Interviewer: The target is L-2-amino-thiazoline-4-carboxylic acid hydrolase from Chloroflexota.

Target sequence: MAELEDYSGPFKTDLKLEDFSKEALIRLYVAACKDYLGIDGIWLALLRQKYGDQVAFQHDVEIWEPGTKGEVRRTREALNIWGDDVEAVMKYIQTSASLGGLFHIDCELMDKNHGRYTINRCNALDYFEKHGDETLLKQACYELCIPYNQRSADWFNPKIKWTAVKLPPRKSKDEPACVWDITLEE

Starting minibinder sequence: SQKDNILGMLNFLAEVLSMLQKMVDEALAKGDGVSQRYKAFLDALADNMALHEHAISKIMEQNGLGDDENFKQFKKDFADYEADVEKLLS

Folding the sequences together gives this model.
């Protein structure tokens, strides 16, 4: 009946995932979310190398139209997030693989029609900053993230706006990576 | 050329689709021997392949390549693949 904190011990033929502690499973989930982002990044890098920036960037934008539909659906189903209001979107932000599963996100639900969240550390931005890749920064943070985020809101309620408050570049790593508002206009 | 780049990407995606079809074929042949977890994995792969089909279709159409014979074959093969995945999940 003892929970496994890790898998440093002997191999267990009859292992089930529920044999692990909550903390171990959260570490696995975070690892899977990093793999999810990493595979997307590898696809983009390989397509850029093989087929050029224009084709690769267009592909990157186009895949996330249906991609957000699947992610929103699966997250909502997994956690029973069925509302169509700002609160539902904020719950999605806290938990989805592309957001809360990857980042520590500071969330605030200011009132029923206004939420705000802050990402203080973004691994993708760290990569762009380390490599000085301003072209990729603009593609990811502007050309992709803006429509990607709004499309995610649309799967909940097309009247909800998911708008940028602050986007890269930033002056230092002490500043947030990005800040976004979730609003519903009456 | 941009056309050559687009056609190269189409060919690459066709190769990926062929591998996914083979995985589904093998699962269908096993029938009751396929776990629900493995069926969910194949379903997730199908959802991911649909992203790429959507993207390449938009790219091909926007570049005047909608009548390309390899593109038509790719779309047919994707439709067949989706049908086989639905069969597996039913």

Designer: All structures and binding effects discussed here are predicted, not measured.

Interviewer: Tell me what the first step, M9L, does to predicted affinity for the target.

Designer: It raises it. Met9, on the binder's first helix, lies against the target's Leu47, Tyr51, Val55 and His59. Leucine keeps only Tyr51 and Val55 in this model, so the contacts don't explain the gain, though a less flexible hydrophobic side chain may cost less to fix in place. M9L becomes the reference.

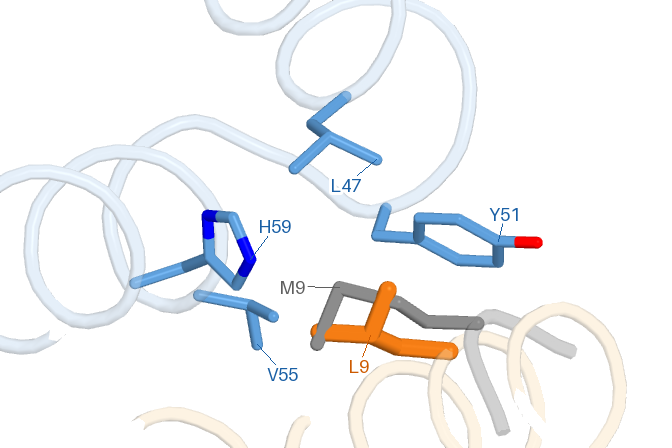
M9L beside the target's Leu47, Tyr51, Val55 and His59, with the old side chain gray, the new one orange and target residues blue. Dashes in these pictures mark polar contacts in a single prediction; some don't hold up in repeat predictions, and the text doesn't count them.

Interviewer: How does N5L+L51I+H52F alter the way the binder recognises the target?

Designer: Predicted recognition worsens sharply, and no reliable bound arrangement emerges. In the reference, the binder's Asn5 hydrogen-bonds to the backbone of target Tyr51. On the binder's second helix, Leu51 rests on target Ile63 and Pro66, while His52 touches target Trp43 and hydrogen-bonds to His59. Leucine and phenylalanine side chains cannot make those bonds, but the blame can't be divided among the mutations. The reference stays.

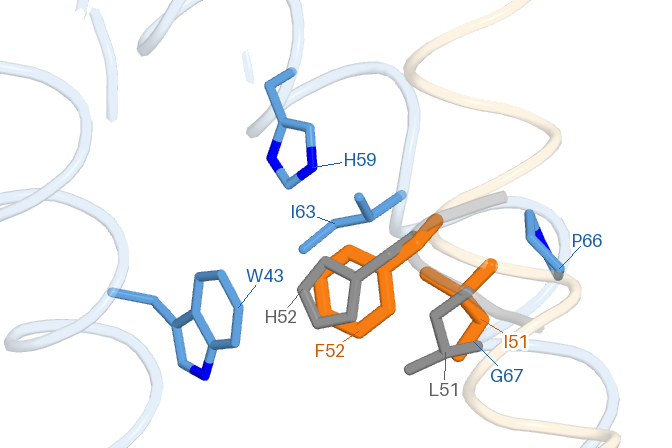
H52F and L51I with the target's Trp43, His59, Ile63, Pro66 and Gly67.

Interviewer: State whether L51M is favourable or unfavourable for binding.

Designer: Favourable, by prediction. Methionine keeps leucine's contacts with the target's Ile63 and Pro66 and adds Trp64 and Gly67. Its longer, unbranched side chain seems to reach further along that helix. The reference now carries M9L+L51M.

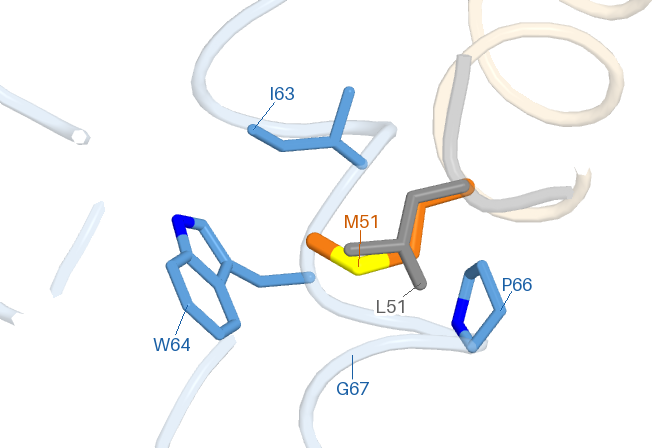
L51M with the target's Ile63, Trp64, Pro66 and Gly67.

Interviewer: If D47E+H52R went into the binder, would the complex be more or less stable?

Designer: More stable, in the model. The binder's Asp47 forms a salt bridge with target Arg74, and the longer glutamate reaches Arg73 as well. Arg52 gives up histidine's hydrogen bond but lies along the target's Trp43, His59 and Ile63, and the binder's Leu9 regains its contact with His59. Either mutation could supply the gain, and both join the reference.

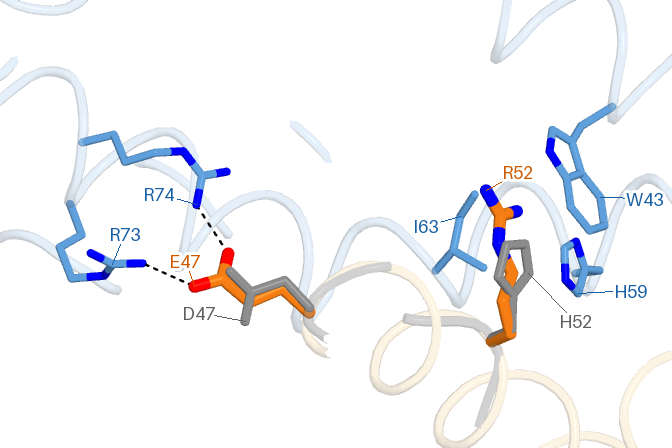
H52R and D47E with the target's Trp43, His59, Ile63, Arg73 and Arg74.

Interviewer: Should I expect E82Q to boost binding?

Designer: No, expect essentially no change. Position 82 is on the binder's third helix, and neither glutamate nor glutamine has a lasting contact with the target, so removing the charge plausibly matters little. The mutation is not kept.

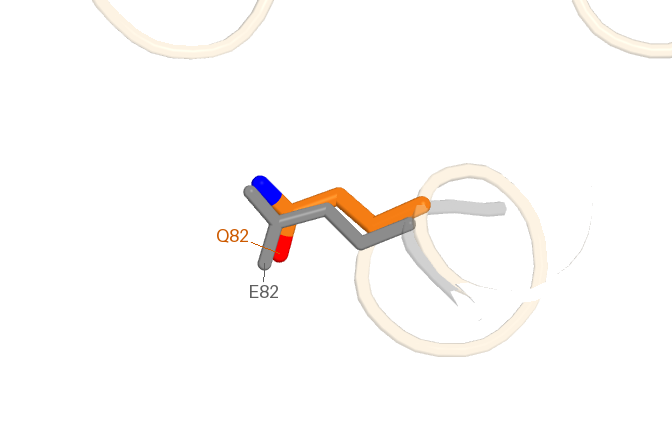
E82Q, with no target residue near enough to be drawn.

Interviewer: How is the thermodynamic favourability of binding affected by L9V+L13Y+M51E?

Designer: It is predicted to drop steeply. The binder's Leu9 by now touches target Leu47, Tyr51, Val55 and His59, and the shorter valine loses His59. Leu13 only grazes target Trp43, whereas tyrosine rests against it and hydrogen-bonds to His59. The binder's Arg52 loses that histidine, perhaps displaced by the tyrosine. Glu51 loses target Trp64 and brings a charge to a largely nonpolar patch. New contacts from the binder's Ile6 and Ile59 to target Val55 don't rescue the combination, and it is dropped.

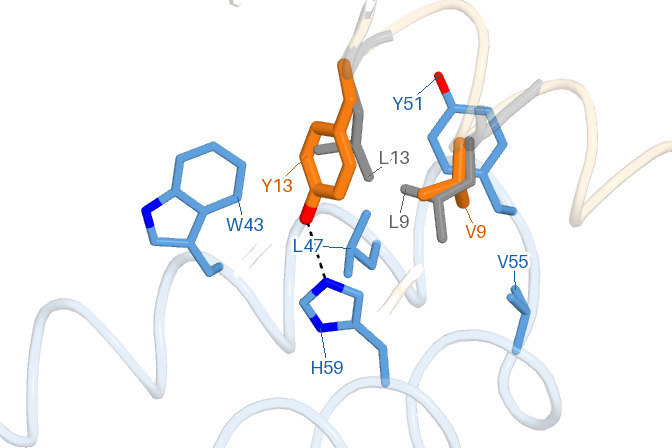
L9V and L13Y with the target's Trp43, Leu47, Tyr51, Val55 and His59.

Interviewer: What does A55V do to affinity?

Designer: It lowers predicted affinity greatly. The binder's Ala55 sits against the target's His59, Glu62 and Ile63. Valine touches the same residues, but the binder's Leu9 loses target Leu47 and His59, and Met51 loses Trp64. The binder's Arg52 gains a hydrogen bond to His59, and its Lys58 pairs with target Glu62 while nearing the positive Arg151. I infer that the branched side chain is too bulky and shifts the packing around it. Alanine stays.

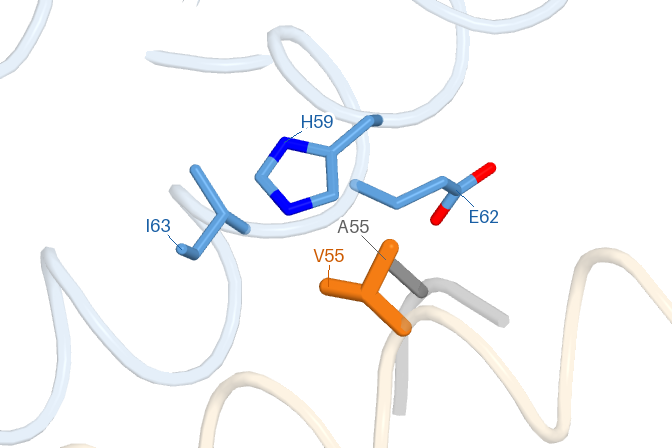
A55V with the target's His59, Glu62 and Ile63.

Interviewer: How does M51L change recognition of the target?

Designer: It becomes much worse in the prediction. Leucine, restored to this newer reference, touches the target's Ile63, Pro66 and Gly67 but misses Trp64. Together with the earlier L51M step, that suggests methionine's reach to the tryptophan matters, although this alone may not explain so large a loss. Met51 stays.

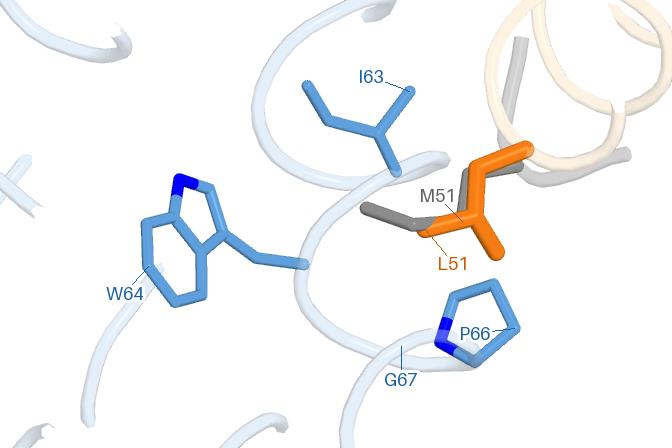
M51L with the target's Ile63, Trp64, Pro66 and Gly67.

Interviewer: Is H54V favourable or unfavourable for binding?

Designer: It is computed to be unfavourable. The binder's His54 hydrogen-bonds to target Glu65 and lies against both it and Pro66. Valine, short and nonpolar, keeps only the proline. The binder's Lys58 again pairs with target Glu62 and approaches Arg151, but that apparently doesn't make up for losing Glu65. The reference keeps histidine.

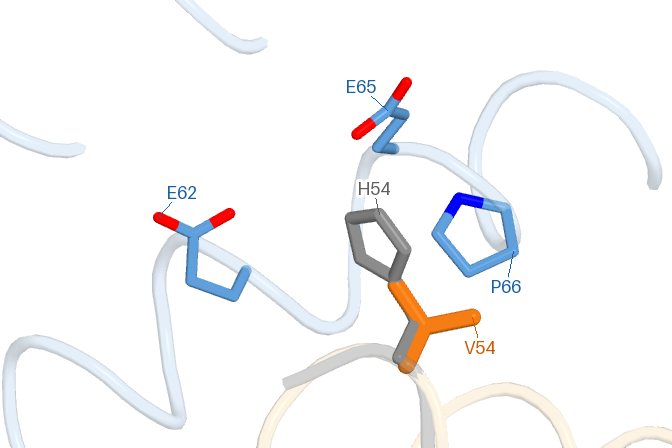
H54V with the target's Glu62, Glu65 and Pro66.

Interviewer: Would L9F+A50G make the complex more or less stable?

Designer: About equally stable, as modelled. Phe9 covers the same target residues as leucine, so this patch seems to accept a larger hydrophobic group. Binder position 50 only brushes target Pro66, whether alanine or glycine. Elsewhere, the binder's Gln2 and Arg52 gain hydrogen bonds to target Gln54 and His59, while Gly8 loses its backbone bond to Tyr51 and Ala55 loses Ile63. These changes may cancel, and neither mutation is kept.

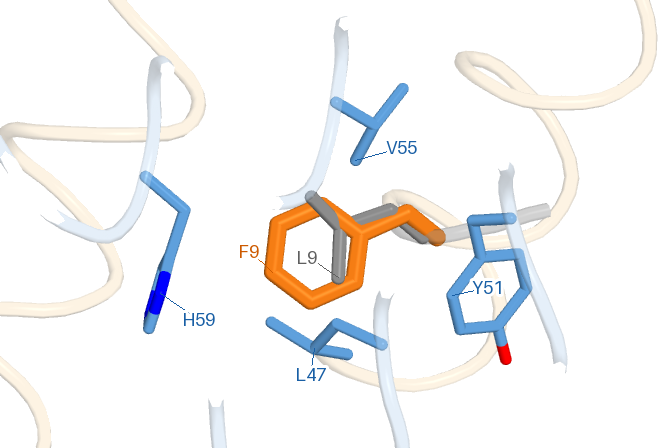
L9F with the target's Leu47, Tyr51, Val55 and His59.

Interviewer: Should I expect a boost in binding from R52T+A55Y+I59S?

Designer: No, expect a severe decline, with no trustworthy placement of the binder. In the reference, its Arg52, Ala55 and Ile59 all touch target His59, and Ile59 also meets Gln58. Threonine and serine would remove much of that packing, while tyrosine enters a spot where even valine seems too large. Any of these could contribute. The reference is unchanged.

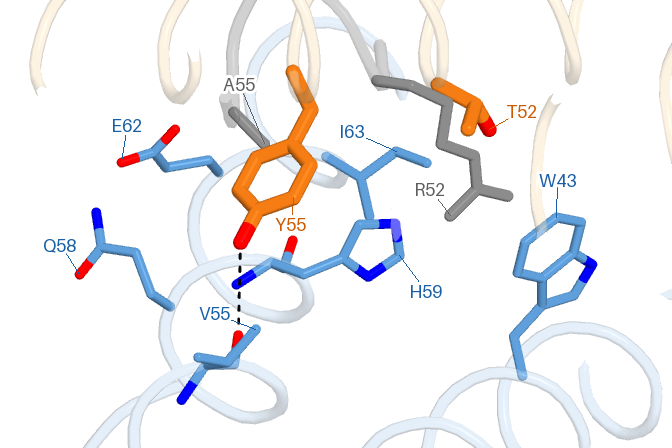
A55Y and R52T with the target's Trp43, Val55, Gln58, His59, Glu62 and Ile63.

Interviewer: How does N5D+F12L affect the favourability of binding?

Designer: It goes down, according to the prediction. Asp5 still touches target Tyr51 but loses the bond to its backbone, probably because aspartate lacks asparagine's hydrogen-bond donor. The binder's Phe12 rests on target Trp43, whereas leucine leaves that ring and only skims Leu47 and Tyr51. The binder's Gln2 gains a hydrogen bond to target Gln54. Either loss could explain the outcome, and the pair is discarded.

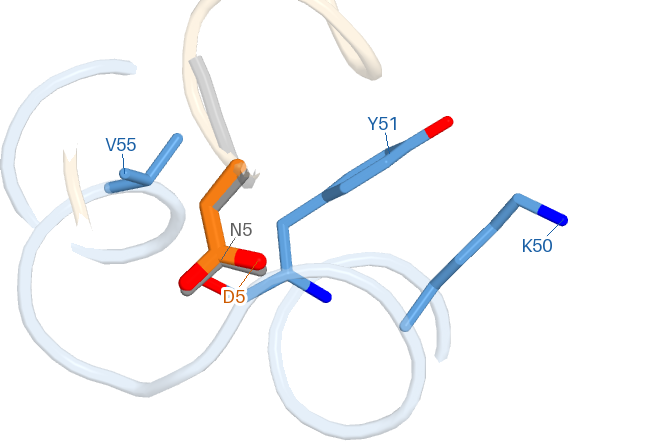
N5D with the target's Lys50, Tyr51 and Val55.

Interviewer: Tell me what G8E+A55V does to affinity.

Designer: Predicted affinity falls a long way, and the binder has no dependable position on the target. Its Gly8 normally makes a backbone hydrogen bond to target Tyr51, a close approach that glutamate might obstruct. But A55V is very costly alone, so this step says little about G8E. Neither is adopted.

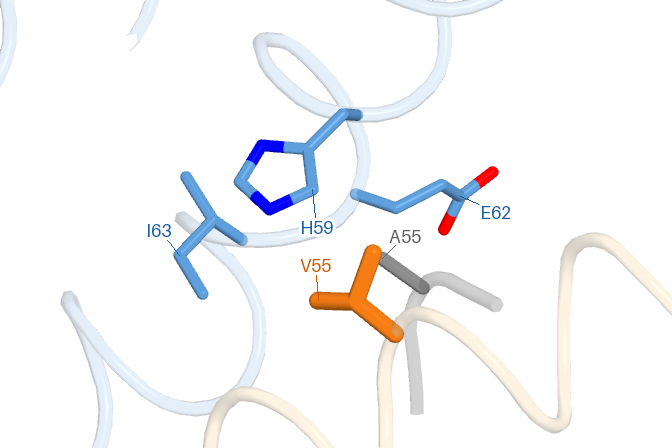
A55V with the target's His59, Glu62 and Ile63.

Interviewer: How does L9Q alter recognition?

Designer: It worsens drastically in the model, which yields no convincing complex. Glutamine puts a polar amide where leucine meets the target's Leu47, Tyr51, Val55 and His59. Since methionine, leucine and phenylalanine are all accommodated, the likely problem is burying that amide in a mostly hydrophobic patch. Leu9 stays.

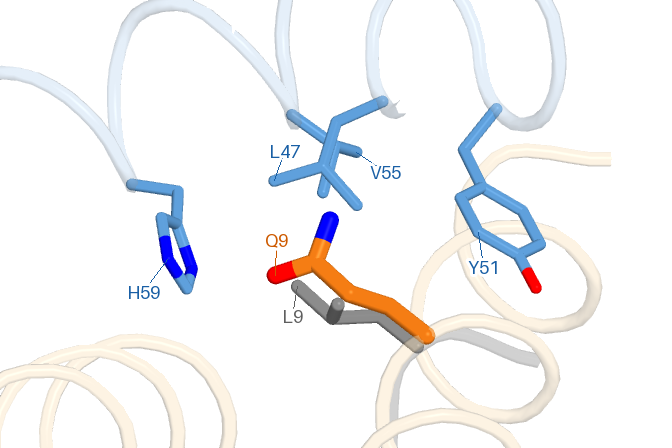
L9Q with the target's Leu47, Tyr51, Val55 and His59.

Interviewer: State whether Q2D+L28A+F71Y is favourable or unfavourable for binding.

Designer: Neither; the prediction looks neutral. At the start of the binder's first helix, Asp2 trades glutamine's packing against target Gln54 for a hydrogen bond to it. Binder positions 28 and 71 have no persistent target contact before or after. The reference stays as it is.

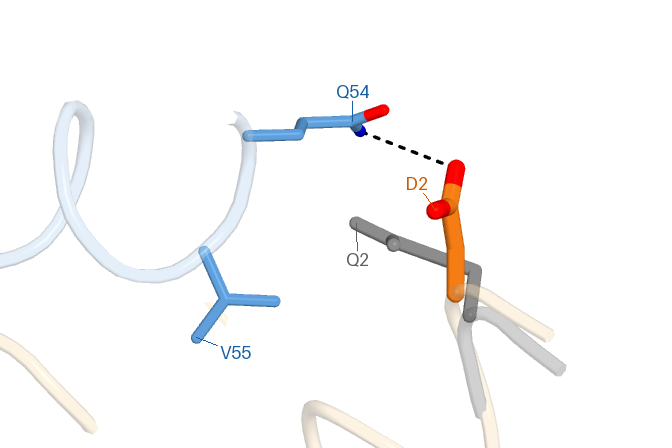
Q2D with the target's Gln54 and Val55.

Interviewer: If Q2H+L45Q+Q62E went in, would the complex be more or less stable?

Designer: It is predicted to be more stable. His2 both hydrogen-bonds to target Gln54 and lies against Gln54 and Val55. Binder position 45 makes no regular target contact either way. The binder's new Glu62 keeps glutamine's hydrogen bond to target Gln58, although it sits near the like charge of the target's own Glu62, which now forms a salt bridge with the binder's Lys58. His2 is a plausible contributor, but no variant isolates it. All three mutations enter the reference.

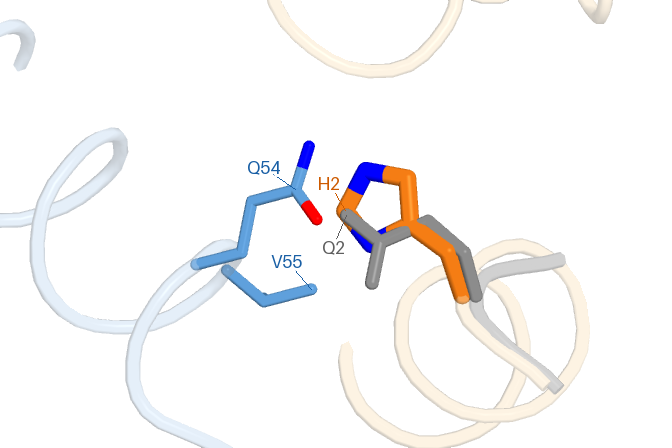
Q2H with the target's Gln54 and Val55.

Interviewer: Which design is best overall?

Designer: That one, carrying Q2H+M9L+L45Q+D47E+L51M+H52R+Q62E. It is predicted to bind far better than the start, with a confidently modelled interface.

Final sequence: SHKDNILGLLNFLAEVLSMLQKMVDEALAKGDGVSQRYKAFLDAQAENMAMREHAISKIMEENGLGDDENFKQFKKDFADYEADVEKLLS

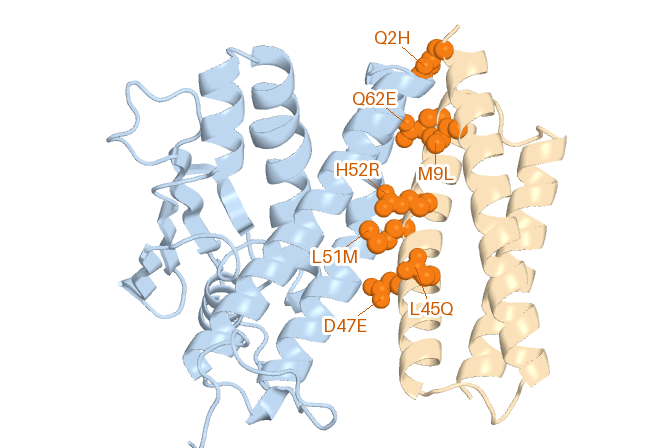
The whole final complex, with the target pale blue, the binder pale orange and side chains that differ from the start as orange spheres.

Interviewer: What does this target want from a binder?

Designer: The predictions favour two helices with closely fitted side chains. On the first, position 9 needs a hydrophobic residue for the target's Leu47, Tyr51, Val55 and His59, with leucine preferred over methionine. On the second, they favour methionine at 51, reaching target Trp64, a small alanine at 55, and histidine at 54 to bond with target Glu65.

Other preferences rest on combined mutations and are less certain. They include the binder's Asn5 and Gly8 at target Tyr51, Phe12 and Arg52 against Trp43, Ile59 against Gln58 and His59, Glu47 facing Arg73 and Arg74, and His2 beside Gln54.

The predictions argue against a polar residue at 9, extra bulk at 55, shortening Met51 and giving up His54's hydrogen bond. The mutations at 28, 71 and 82, away from the interface, bring no evident benefit.